# Substitutions in a nanobody modelled against a bacterial corrinoid adenosyltransferase

The target is a corrinoid adenosyltransferase from Bacteria, and the sequence shown may be one domain of it.

Target sequence: MAKKLRISKVYTKFGDKGKTMLVGGETVLKSSEKVASYGDIDELNSVIGLSMTGGISKDVKKILSLIQNDLFIIGADLASNKETKVPRIKKARISWQEKNIDKYNSKVGPLEEFILPSGSFTGSCLHLARTVCRRAERKIVKLDQEEWVNPNVMIYINRLSDLLFVLARDQNKLSNEGEIFVNFKND

Starting nanobody, the first reference: QVQLVESGGGPVEAGGSLRLSCAASGRPSIARAMAWFRQAPGKEREFLSVLIGRWGMRSIADSVKGRFTMSRDPAKITVYLQMNGLKPEDTAVYYCAAALDITPAGVRIPEGYDDWGQGTQVTVSS

Predicted structure:
Amino acid sequence: MAKKLRISKVYTKFGDKGKTMLVGGETVLKSSEKVASYGDIDELNSVIGLSMTGGISKDVKKILSLIQNDLFIIGADLASNKETKVPRIKKARISWQEKNIDKYNSKVGPLEEFILPSGSFTGSCLHLARTVCRRAERKIVKLDQEEWVNPNVMIYINRLSDLLFVLARDQNKLSNEGEIFVNFKND
Amino acid sequence: QVQLVESGGGPVEAGGSLRLSCAASGRPSIARAMAWFRQAPGKEREFLSVLIGRWGMRSIADSVKGRFTMSRDPAKITVYLQMNGLKPEDTAVYYCAAALDITPAGVRIPEGYDDWGQGTQVTVSS
Repeated sequence: MAKKLRISKVYTKFGDKGKTMLVGGETVLKSSEKVASYGDIDELNSVIGLSMTGGISKDVKKILSLIQNDLFIIGADLASNKETKVPRIKKARISWQEKNIDKYNSKVGPLEEFILPSGSFTGSCLHLARTVCRRAERKIVKLDQEEWVNPNVMIYINRLSDLLFVLARDQNKLSNEGEIFVNFKND
Repeated sequence: QVQLVESGGGPVEAGGSLRLSCAASGRPSIARAMAWFRQAPGKEREFLSVLIGRWGMRSIADSVKGRFTMSRDPAKITVYLQMNGLKPEDTAVYYCAAALDITPAGVRIPEGYDDWGQGTQVTVSS
């Protein structure tokens, strides 16, 4: 076992050299693509948590809580080698997302232009979560070029930005916040 | 990385129609946006249309609105550009492009896209 159990000293000496522990005991640099990937997933999960502290519908709060649990599983999946026996995100969770995207997209209606990422507190936080999700996706794609990544993680994260988008629109509509379209014409 | 191959170009008479296809391979399930651009001789690449996300949020250039329609095969990663009422000024090389991530600032410019096809020639005779 690597020497790291002193609370203050393990934190200080281990972290001071820019190293962290992977699931399975392997030590890597904090800036590795693997560490960056599950770090971004942790940030995404925190932003989703923040969005739920505002005015939010009961149904959407339930959806976001289930996503938070999925993201915890995804973080462990990303932190693990292919052979490590950990819970891994399954295709059923992707299908669940697609069903909810369809449901909420039907409620908010079609969109033919970009909208500004604003609105109510919850809507704005969900837009922030969406962009954090897209940053995490880019890092996971980069990680996949170097190491095995569970394909279900890749697809799940890709769909999640769509789900967060339609949920942000839904919550803004419920709060009677208007949507502002991007104007590409300089009139 | 997404590999893109355009097809369906060729000669056509003014007033005619063409349907361009863009076959995507590699990891296309993660591409956020698929777009069509064109480049006429001596001109910059011009944005035509984009589909963003699973449900086809789209934007289309005013210059081709009403004549061109972009679509996607729901079961596949192939995108299409239906071009009706073609004019000699539509003569250009047509490009398919893909982006993992796209912003409002980048959606209508070539620099916003990560992957490009080699293009297909459309020639509209008068």

Every structure and outcome below is computed by a structure prediction model, and none has been tested by experiment. Residues are numbered sequentially along each chain as shown, not by an antibody scheme.

## S29G/R32K/R108L

Within the binder, the S29G/R32K/R108L change is predicted to decrease its affinity for the target. In the reference, CDR1 residue R32 forms a salt bridge with the target's D162 and a hydrogen bond to its S161, although it also lies close to the like-charged R134. CDR1 residue S29 makes only slight contact with the target's I155, N158 and R159, while CDR3 residue R108 pairs with E113 and lies against F184. The mutant has no reliably modelled placement, so its new contacts cannot be read. One plausible factor is that leucine at 108 cannot replace the charge pairing with E113. The reference stays as it is.

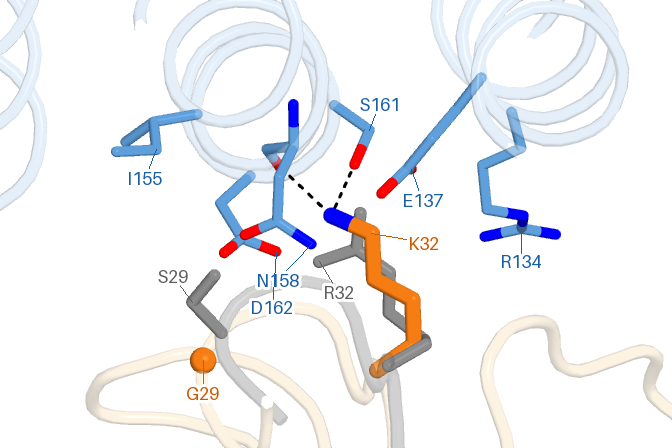
Close-up of R32K and S29G with target residues R134, E137, I155, N158, S161 and D162; the old side chains are gray, the new ones orange and the target's residues blue. These views use one predicted model apiece and draw its polar contacts as dashes; the text goes by what most predictions agree on, which may be fewer bonds.

## R32H/G56I

Entry R32H/G56I — predicted effect: strongly favorable for binding. In CDR1, H32 gives up the salt bridge to the target's D162 but keeps a hydrogen bond to it, and now packs against R134. In CDR2, G56 has no steady target contact, whereas I56 rests on the target's D162, F165 and V166. The gain comes despite the loss of the hydrogen bond from S59 to E113 and of the salt bridge from D62 to K185. It probably reflects new nonpolar contact at 56, less charge repulsion at 32, or both; the two are not separated here. This mutant becomes the reference.

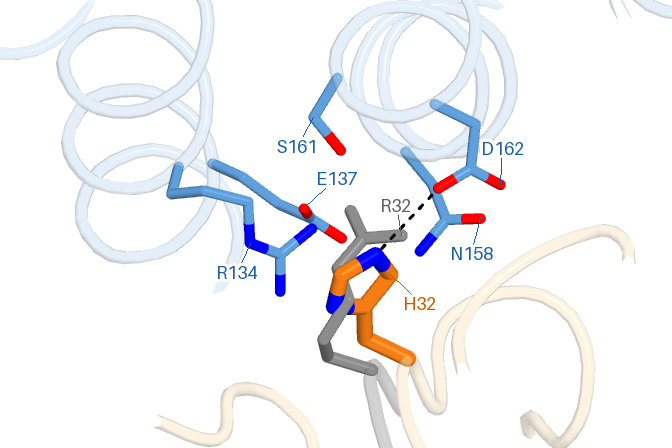
Close-up of R32H with target residues R134, E137, N158, S161 and D162.

## R58E/D101R

The interaction made by the R58E/D101R variant is predicted to lose a great deal of strength against the reference. CDR3 residue D101 forms salt bridges with two target arginines, R134 and R138. CDR2 residue R58 meets the target's L111 through a hydrogen bond between the two backbones. The mutant's placement is not modelled with confidence, so neither new side chain can be assigned a contact. Reversing the charge at 101 would set arginine against arginine, a likely source of repulsion, though the contribution of R58E remains unknown. The reference is retained.

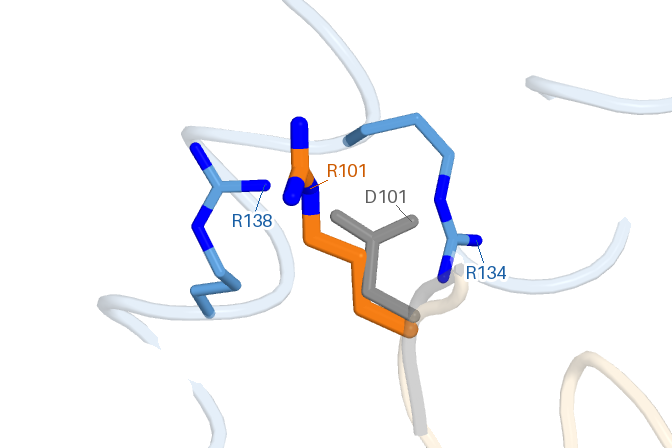
Close-up of D101R, with the variant laid onto the earlier design's pose, and target residues R134 and R138.

## S29L/G53Y

Within the binder, the S29L/G53Y change is predicted to decrease its affinity for the target. The backbone of S29 hydrogen-bonds to the target's R159; L29 loses this and only grazes N158. In CDR2, G53 lightly touches D162, and the larger Y53 finds no steady partner on the target. Nearby, R54 loses its salt bridges with the target's E98 and D102, keeping company with D162 instead. H32 gains a hydrogen bond to N158, but this does not offset the rest. The lost charge pairing at R54 is a reasonable explanation, and either substitution could have caused it. The reference does not change.

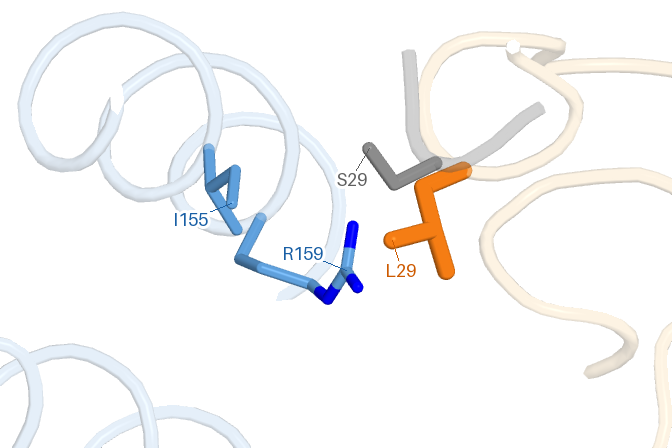
Close-up of S29L with target residues I155 and R159.

## I56T/L100V

Entry I56T/L100V — predicted effect: strongly unfavorable for binding. In CDR2, T56 still touches the target's F165 and V166 but no longer reaches D162. In CDR3, V100 keeps the backbone hydrogen bond to R134 but loses the contact that L100 makes with V141. Away from the substitutions, S29 loses its backbone hydrogen bond to R159, and I30 its contact with M154. Both new side chains are smaller than the old ones, and threonine is also more polar, so reduced nonpolar contact is the likely cause. How the loss divides between the two positions is not resolved. The reference is kept.

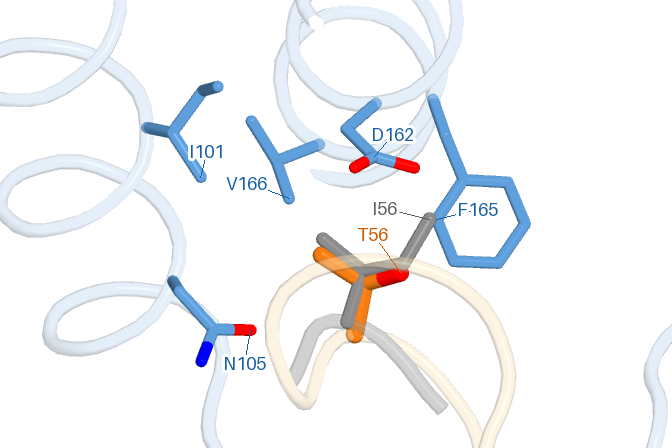
Close-up of I56T with target residues I101, N105, D162, F165 and V166.

## S29N/W55D

The interaction made by the S29N/W55D variant is predicted to gain strength over the reference. The backbone of residue 29 hydrogen-bonds to the target's N158 instead of R159. At CDR2 position 55, the backbone hydrogen bond to N105 is the same with aspartate as with tryptophan, which suggests that the large aromatic ring is dispensable there. Elsewhere, S59 hydrogen-bonds to the target's E113, R58 pairs with E113 backbone to backbone, and R108 packs against F184. These additions fit the improvement, but they cannot be credited to either substitution alone. N29 and D55 are carried forward in the new reference.

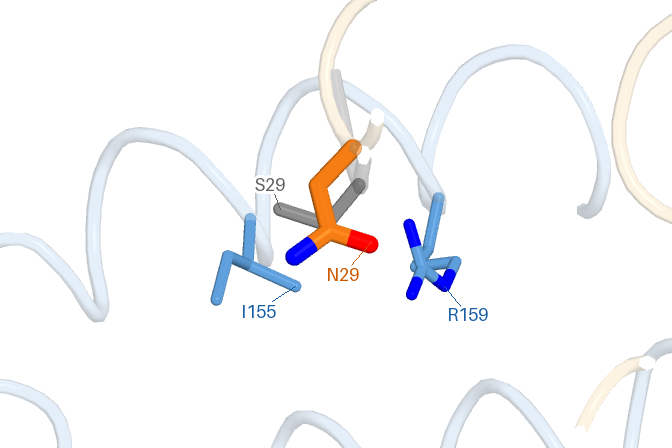
Close-up of S29N with target residues I155 and R159.

## I52M/S59N/D114S

Within the binder, the I52M/S59N/D114S change is predicted to increase its affinity for the target by a large margin. In CDR2, M52 gives up the contact that I52 makes with the target's F114. N59 exchanges a hydrogen bond to E113 for one from its side chain to the backbone of E112, and stays against F114. Position 114, at the end of CDR3, has no steady target contact before or after. H32 gains hydrogen bonds to E137 and N158 and packs against E137, while L100 loses its backbone hydrogen bond to R134. The richer contacts of H32 may account for part of the gain, but no single substitution can be credited. This mutant is the new reference.

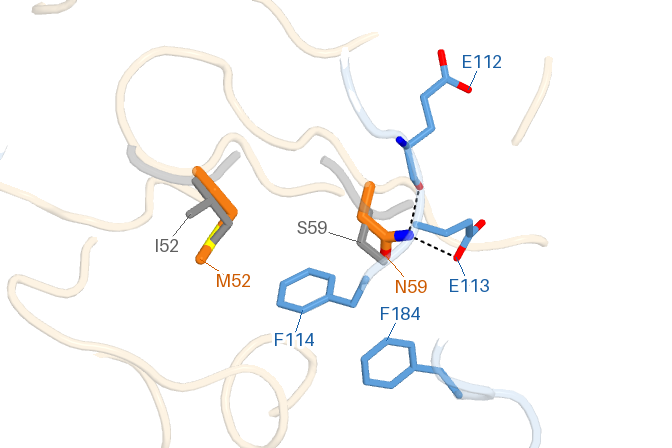
Close-up of S59N and I52M with target residues E112, E113, F114 and F184.

## M57I/I102T

Entry M57I/I102T — predicted effect: strongly unfavorable for binding. In the reference, CDR2 residue M57 packs along the target's L111, E112, E113 and F114, and the backbone of CDR3 residue I102 hydrogen-bonds to R134. In the mutant the binder sits differently on the target: I57 rests on F184, and T102 only brushes F114. Isoleucine is nonpolar like methionine but branched and less flexible, so it may fit this loop less well. With I102T also present, that remains tentative. The reference stands.

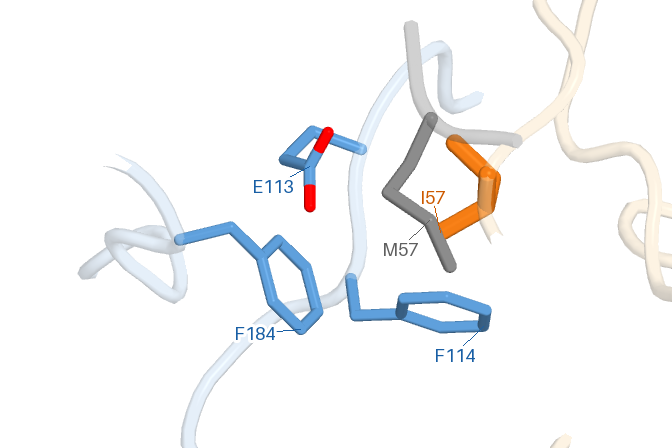
Close-up of M57I, with the old binder laid onto the new pose, and target residues E113, F114 and F184.

## H32R/R58T

The interaction made by the H32R/R58T variant is predicted to lose strength against the reference. R32 gains salt bridges with the target's E137 and D162 and hydrogen bonds to S161 and the backbone of N158, yet it also places a positive charge close to R134. T58 keeps the backbone-to-backbone hydrogen bond with L111, as expected for a contact that does not use the side chain. The contact list alone would suggest an improvement; repulsion from R134 is one possible reason for the opposite result. H32 and R58 remain in the reference.

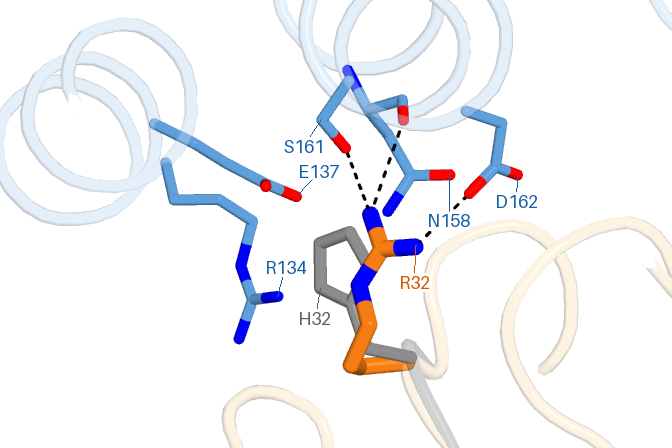
Close-up of H32R with target residues R134, E137, N158, S161 and D162.

## M57V/R108N

Within the binder, the M57V/R108N change is predicted to decrease its affinity for the target severely. The binder adopts a different pose, in which neither V57 nor N108 holds a steady contact. The reference has M57 along the target's L111 to F114 and R108 against F184. Valine is shorter than methionine and asparagine shorter than arginine, so lost reach is a plausible cause, although the two effects cannot be told apart. The reference is unaltered.

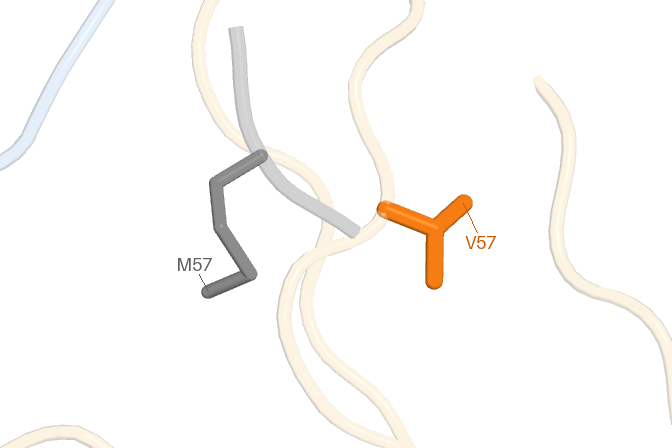
Close-up of M57V, with the old binder laid onto the new pose; no target residue is close enough to be drawn.

## R54A/M57Y

Entry R54A/M57Y — predicted effect: strongly unfavorable for binding. CDR2 residue R54 forms salt bridges with the target's E98 and D102 and packs on E98 and I101, while its backbone hydrogen-bonds to D162. A54 keeps only the backbone bond. Y57 touches the same target residues as M57, from L111 to F114. The visible loss therefore lies at 54, where alanine has no charge to offer the two acids, but a hidden cost of tyrosine cannot be excluded. The reference remains in place.

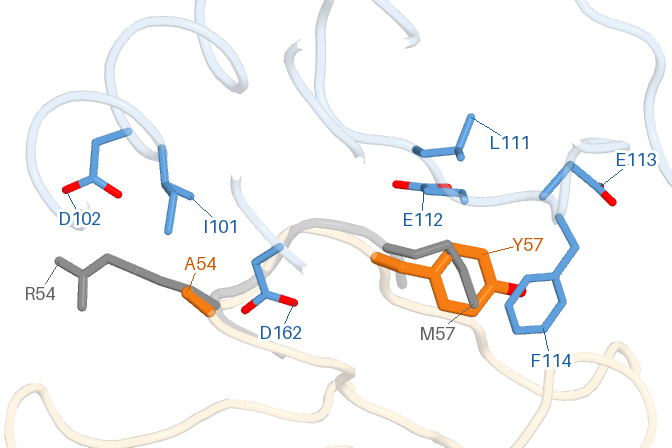
Close-up of M57Y and R54A with target residues I101, D102, L111, E112, E113, F114 and D162.

## R54K/I102L

The interaction made by the R54K/I102L variant is predicted to lose much of its strength against the reference. Lysine preserves the positive charge that R54 presents to the target's E98 and D102, and leucine is as nonpolar as the isoleucine whose backbone bonds to R134. Even so, the model gives no dependable placement, and the new contacts are unreadable. Positive charge alone may not be enough at 54, but I102L could also contribute. Neither substitution is adopted.

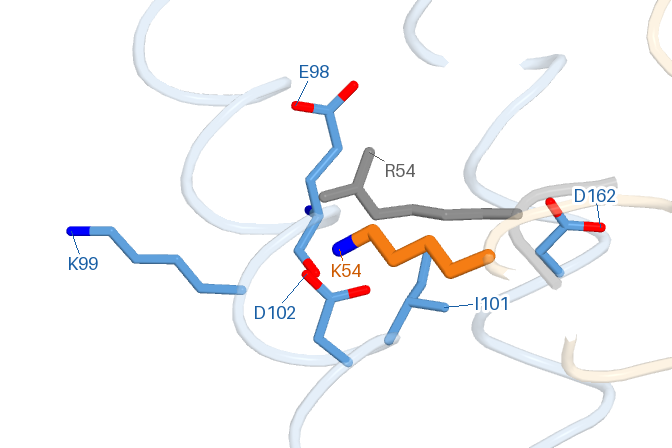
Close-up of R54K, with the variant laid onto the earlier design's pose, and target residues E98, K99, I101, D102 and D162.

## R27Y/D101Q

Within the binder, the R27Y/D101Q change is predicted to decrease its affinity for the target by a wide margin. CDR1 residue R27 forms a salt bridge with the target's D144, and Y27 finds no steady replacement. D101 pairs with R134 and R138; in a shifted pose, Q101 instead hydrogen-bonds to R130, S161 and D162. Both substitutions remove a charge that faces an opposite charge on the target, which probably matters more than the new neutral hydrogen bonds. The reference persists.

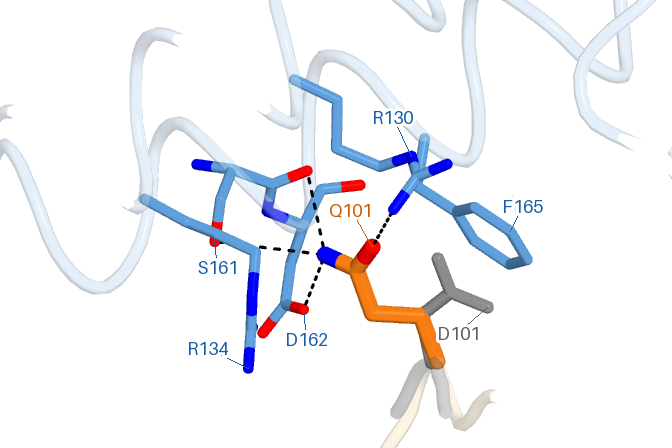
Close-up of D101Q, with the old binder laid onto the new pose, and target residues R130, R134, S161, D162 and F165.

## H32Y/I56H

Entry H32Y/I56H — predicted effect: strongly unfavorable for binding. Y32 still packs on the target's R134 but loses the hydrogen bonds that H32 makes to R134, E137 and N158. H56 touches the same three residues as I56: D162, F165 and V166. The backbones of R54 and D55 also lose their hydrogen bonds to D162 and N105. The lost polar contacts at 32 are the clearest deficit, while a more polar side chain against F165 and V166 may add to it. The reference is unchanged.

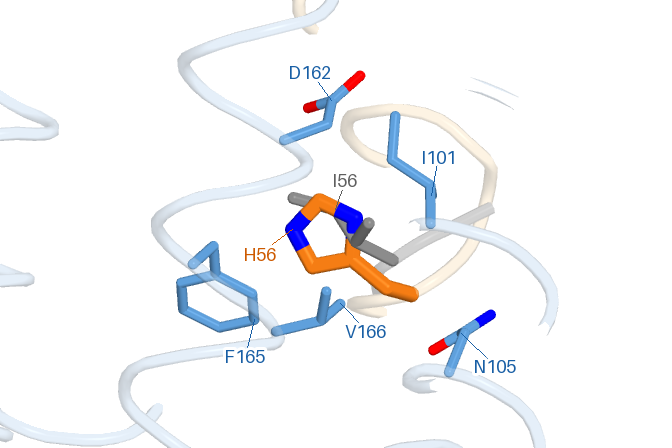
Close-up of I56H with target residues I101, N105, D162, F165 and V166.

## H32R/I102Y

The interaction made by the H32R/I102Y variant is predicted to lose strength against the reference. R32 again pairs with the target's E137 and D162 while crowding R134. Y102 loses the backbone hydrogen bond to R134 and barely meets that residue, and D101 no longer packs on R138. Like charges at 32 and a disturbed CDR3 both fit the result, with no means of ranking them. The reference holds.

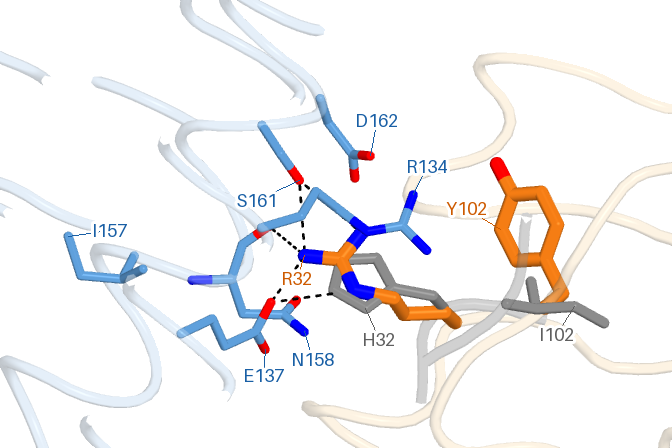
Close-up of H32R and I102Y with target residues R134, E137, I157, N158, S161 and D162.

## N29Y/H32R/D55G

Within the binder, the N29Y/H32R/D55G change is predicted to decrease its affinity for the target. Y29 packs on the target's I155 but loses the backbone hydrogen bond to R159. R32 makes the same salt bridges to E137 and D162, beside the same like-charged R134. G55 keeps the backbone hydrogen bond to N105, so the contacts show no cost there. Repulsion at 32 is again a candidate, not a proven cause. None of the three is carried forward.

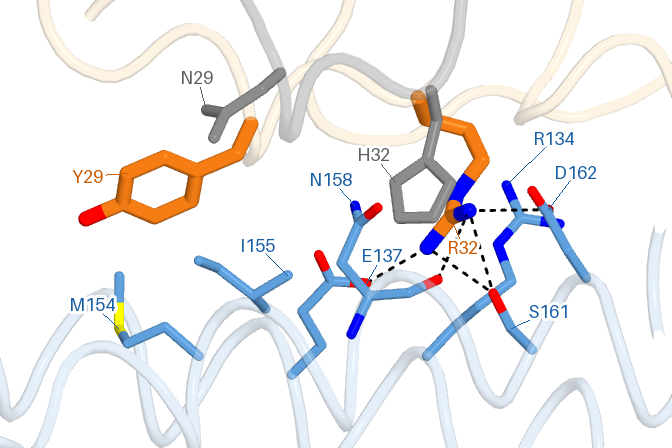
Close-up of H32R and N29Y with target residues R134, E137, M154, I155, N158, S161 and D162.

## Overall best design

The I52M/S59N/D114S mutant remains the reference and is the best design overall, with predicted binding far stronger than that of the starting nanobody. It differs from the start by S29N, R32H, I52M, W55D, G56I, S59N and D114S.

Final sequence: QVQLVESGGGPVEAGGSLRLSCAASGRPNIAHAMAWFRQAPGKEREFLSVLMGRDIMRNIADSVKGRFTMSRDPAKITVYLQMNGLKPEDTAVYYCAAALDITPAGVRIPEGYSDWGQGTQVTVSS

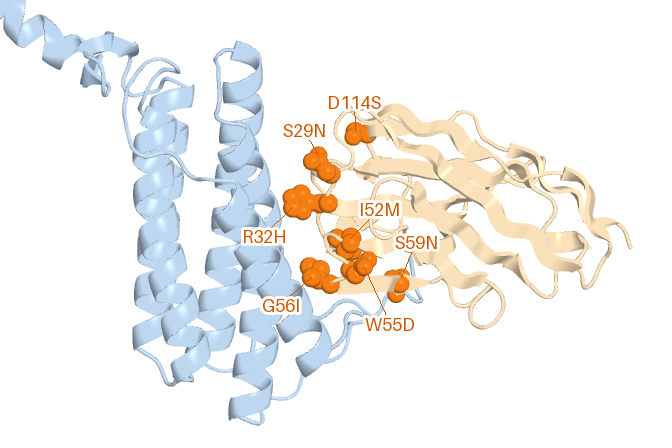
The whole final complex, with the target pale blue, the binder pale orange and the side chains that differ from the start shown as orange spheres.

## What this target wants from a binder

The predictions favor matching charge with opposite charge. Binder R54 faces the target's acidic E98 and D102, and both alanine and lysine there accompany large losses. Binder D101 faces the basic R134 and R138, where neither arginine nor glutamine serves in the mutants tried. R27 opposite D144 looks useful, but is tested only alongside a change at 101.

Position 32 favors histidine, a modest polar side chain that can bond to R134, E137 and N158. Arginine there accompanies a loss each time it returns, despite its added salt bridges, and tyrosine fares no better. Position 56 favors a nonpolar side chain against F165 and V166; isoleucine arrives with a large gain, while threonine and histidine appear in much weaker mutants. At 57, methionine suits the L111 to F114 loop better than isoleucine, valine or tyrosine, although each was tried with a partner substitution.

Some positions act mainly through the backbone. Residues 55 and 58 keep their hydrogen bonds when the side chain changes, so they may tolerate variation, while 102 is less certain because every change there comes with a loss. N59, which reaches the backbone of E112, belongs to the best design but is not tested alone.

The predictions therefore advise against extra positive charge near R134 and R138, loss of the arginine at 54, and polar replacements at 56. Because nearly every result combines several substitutions, these are preferences to test one at a time, not settled rules.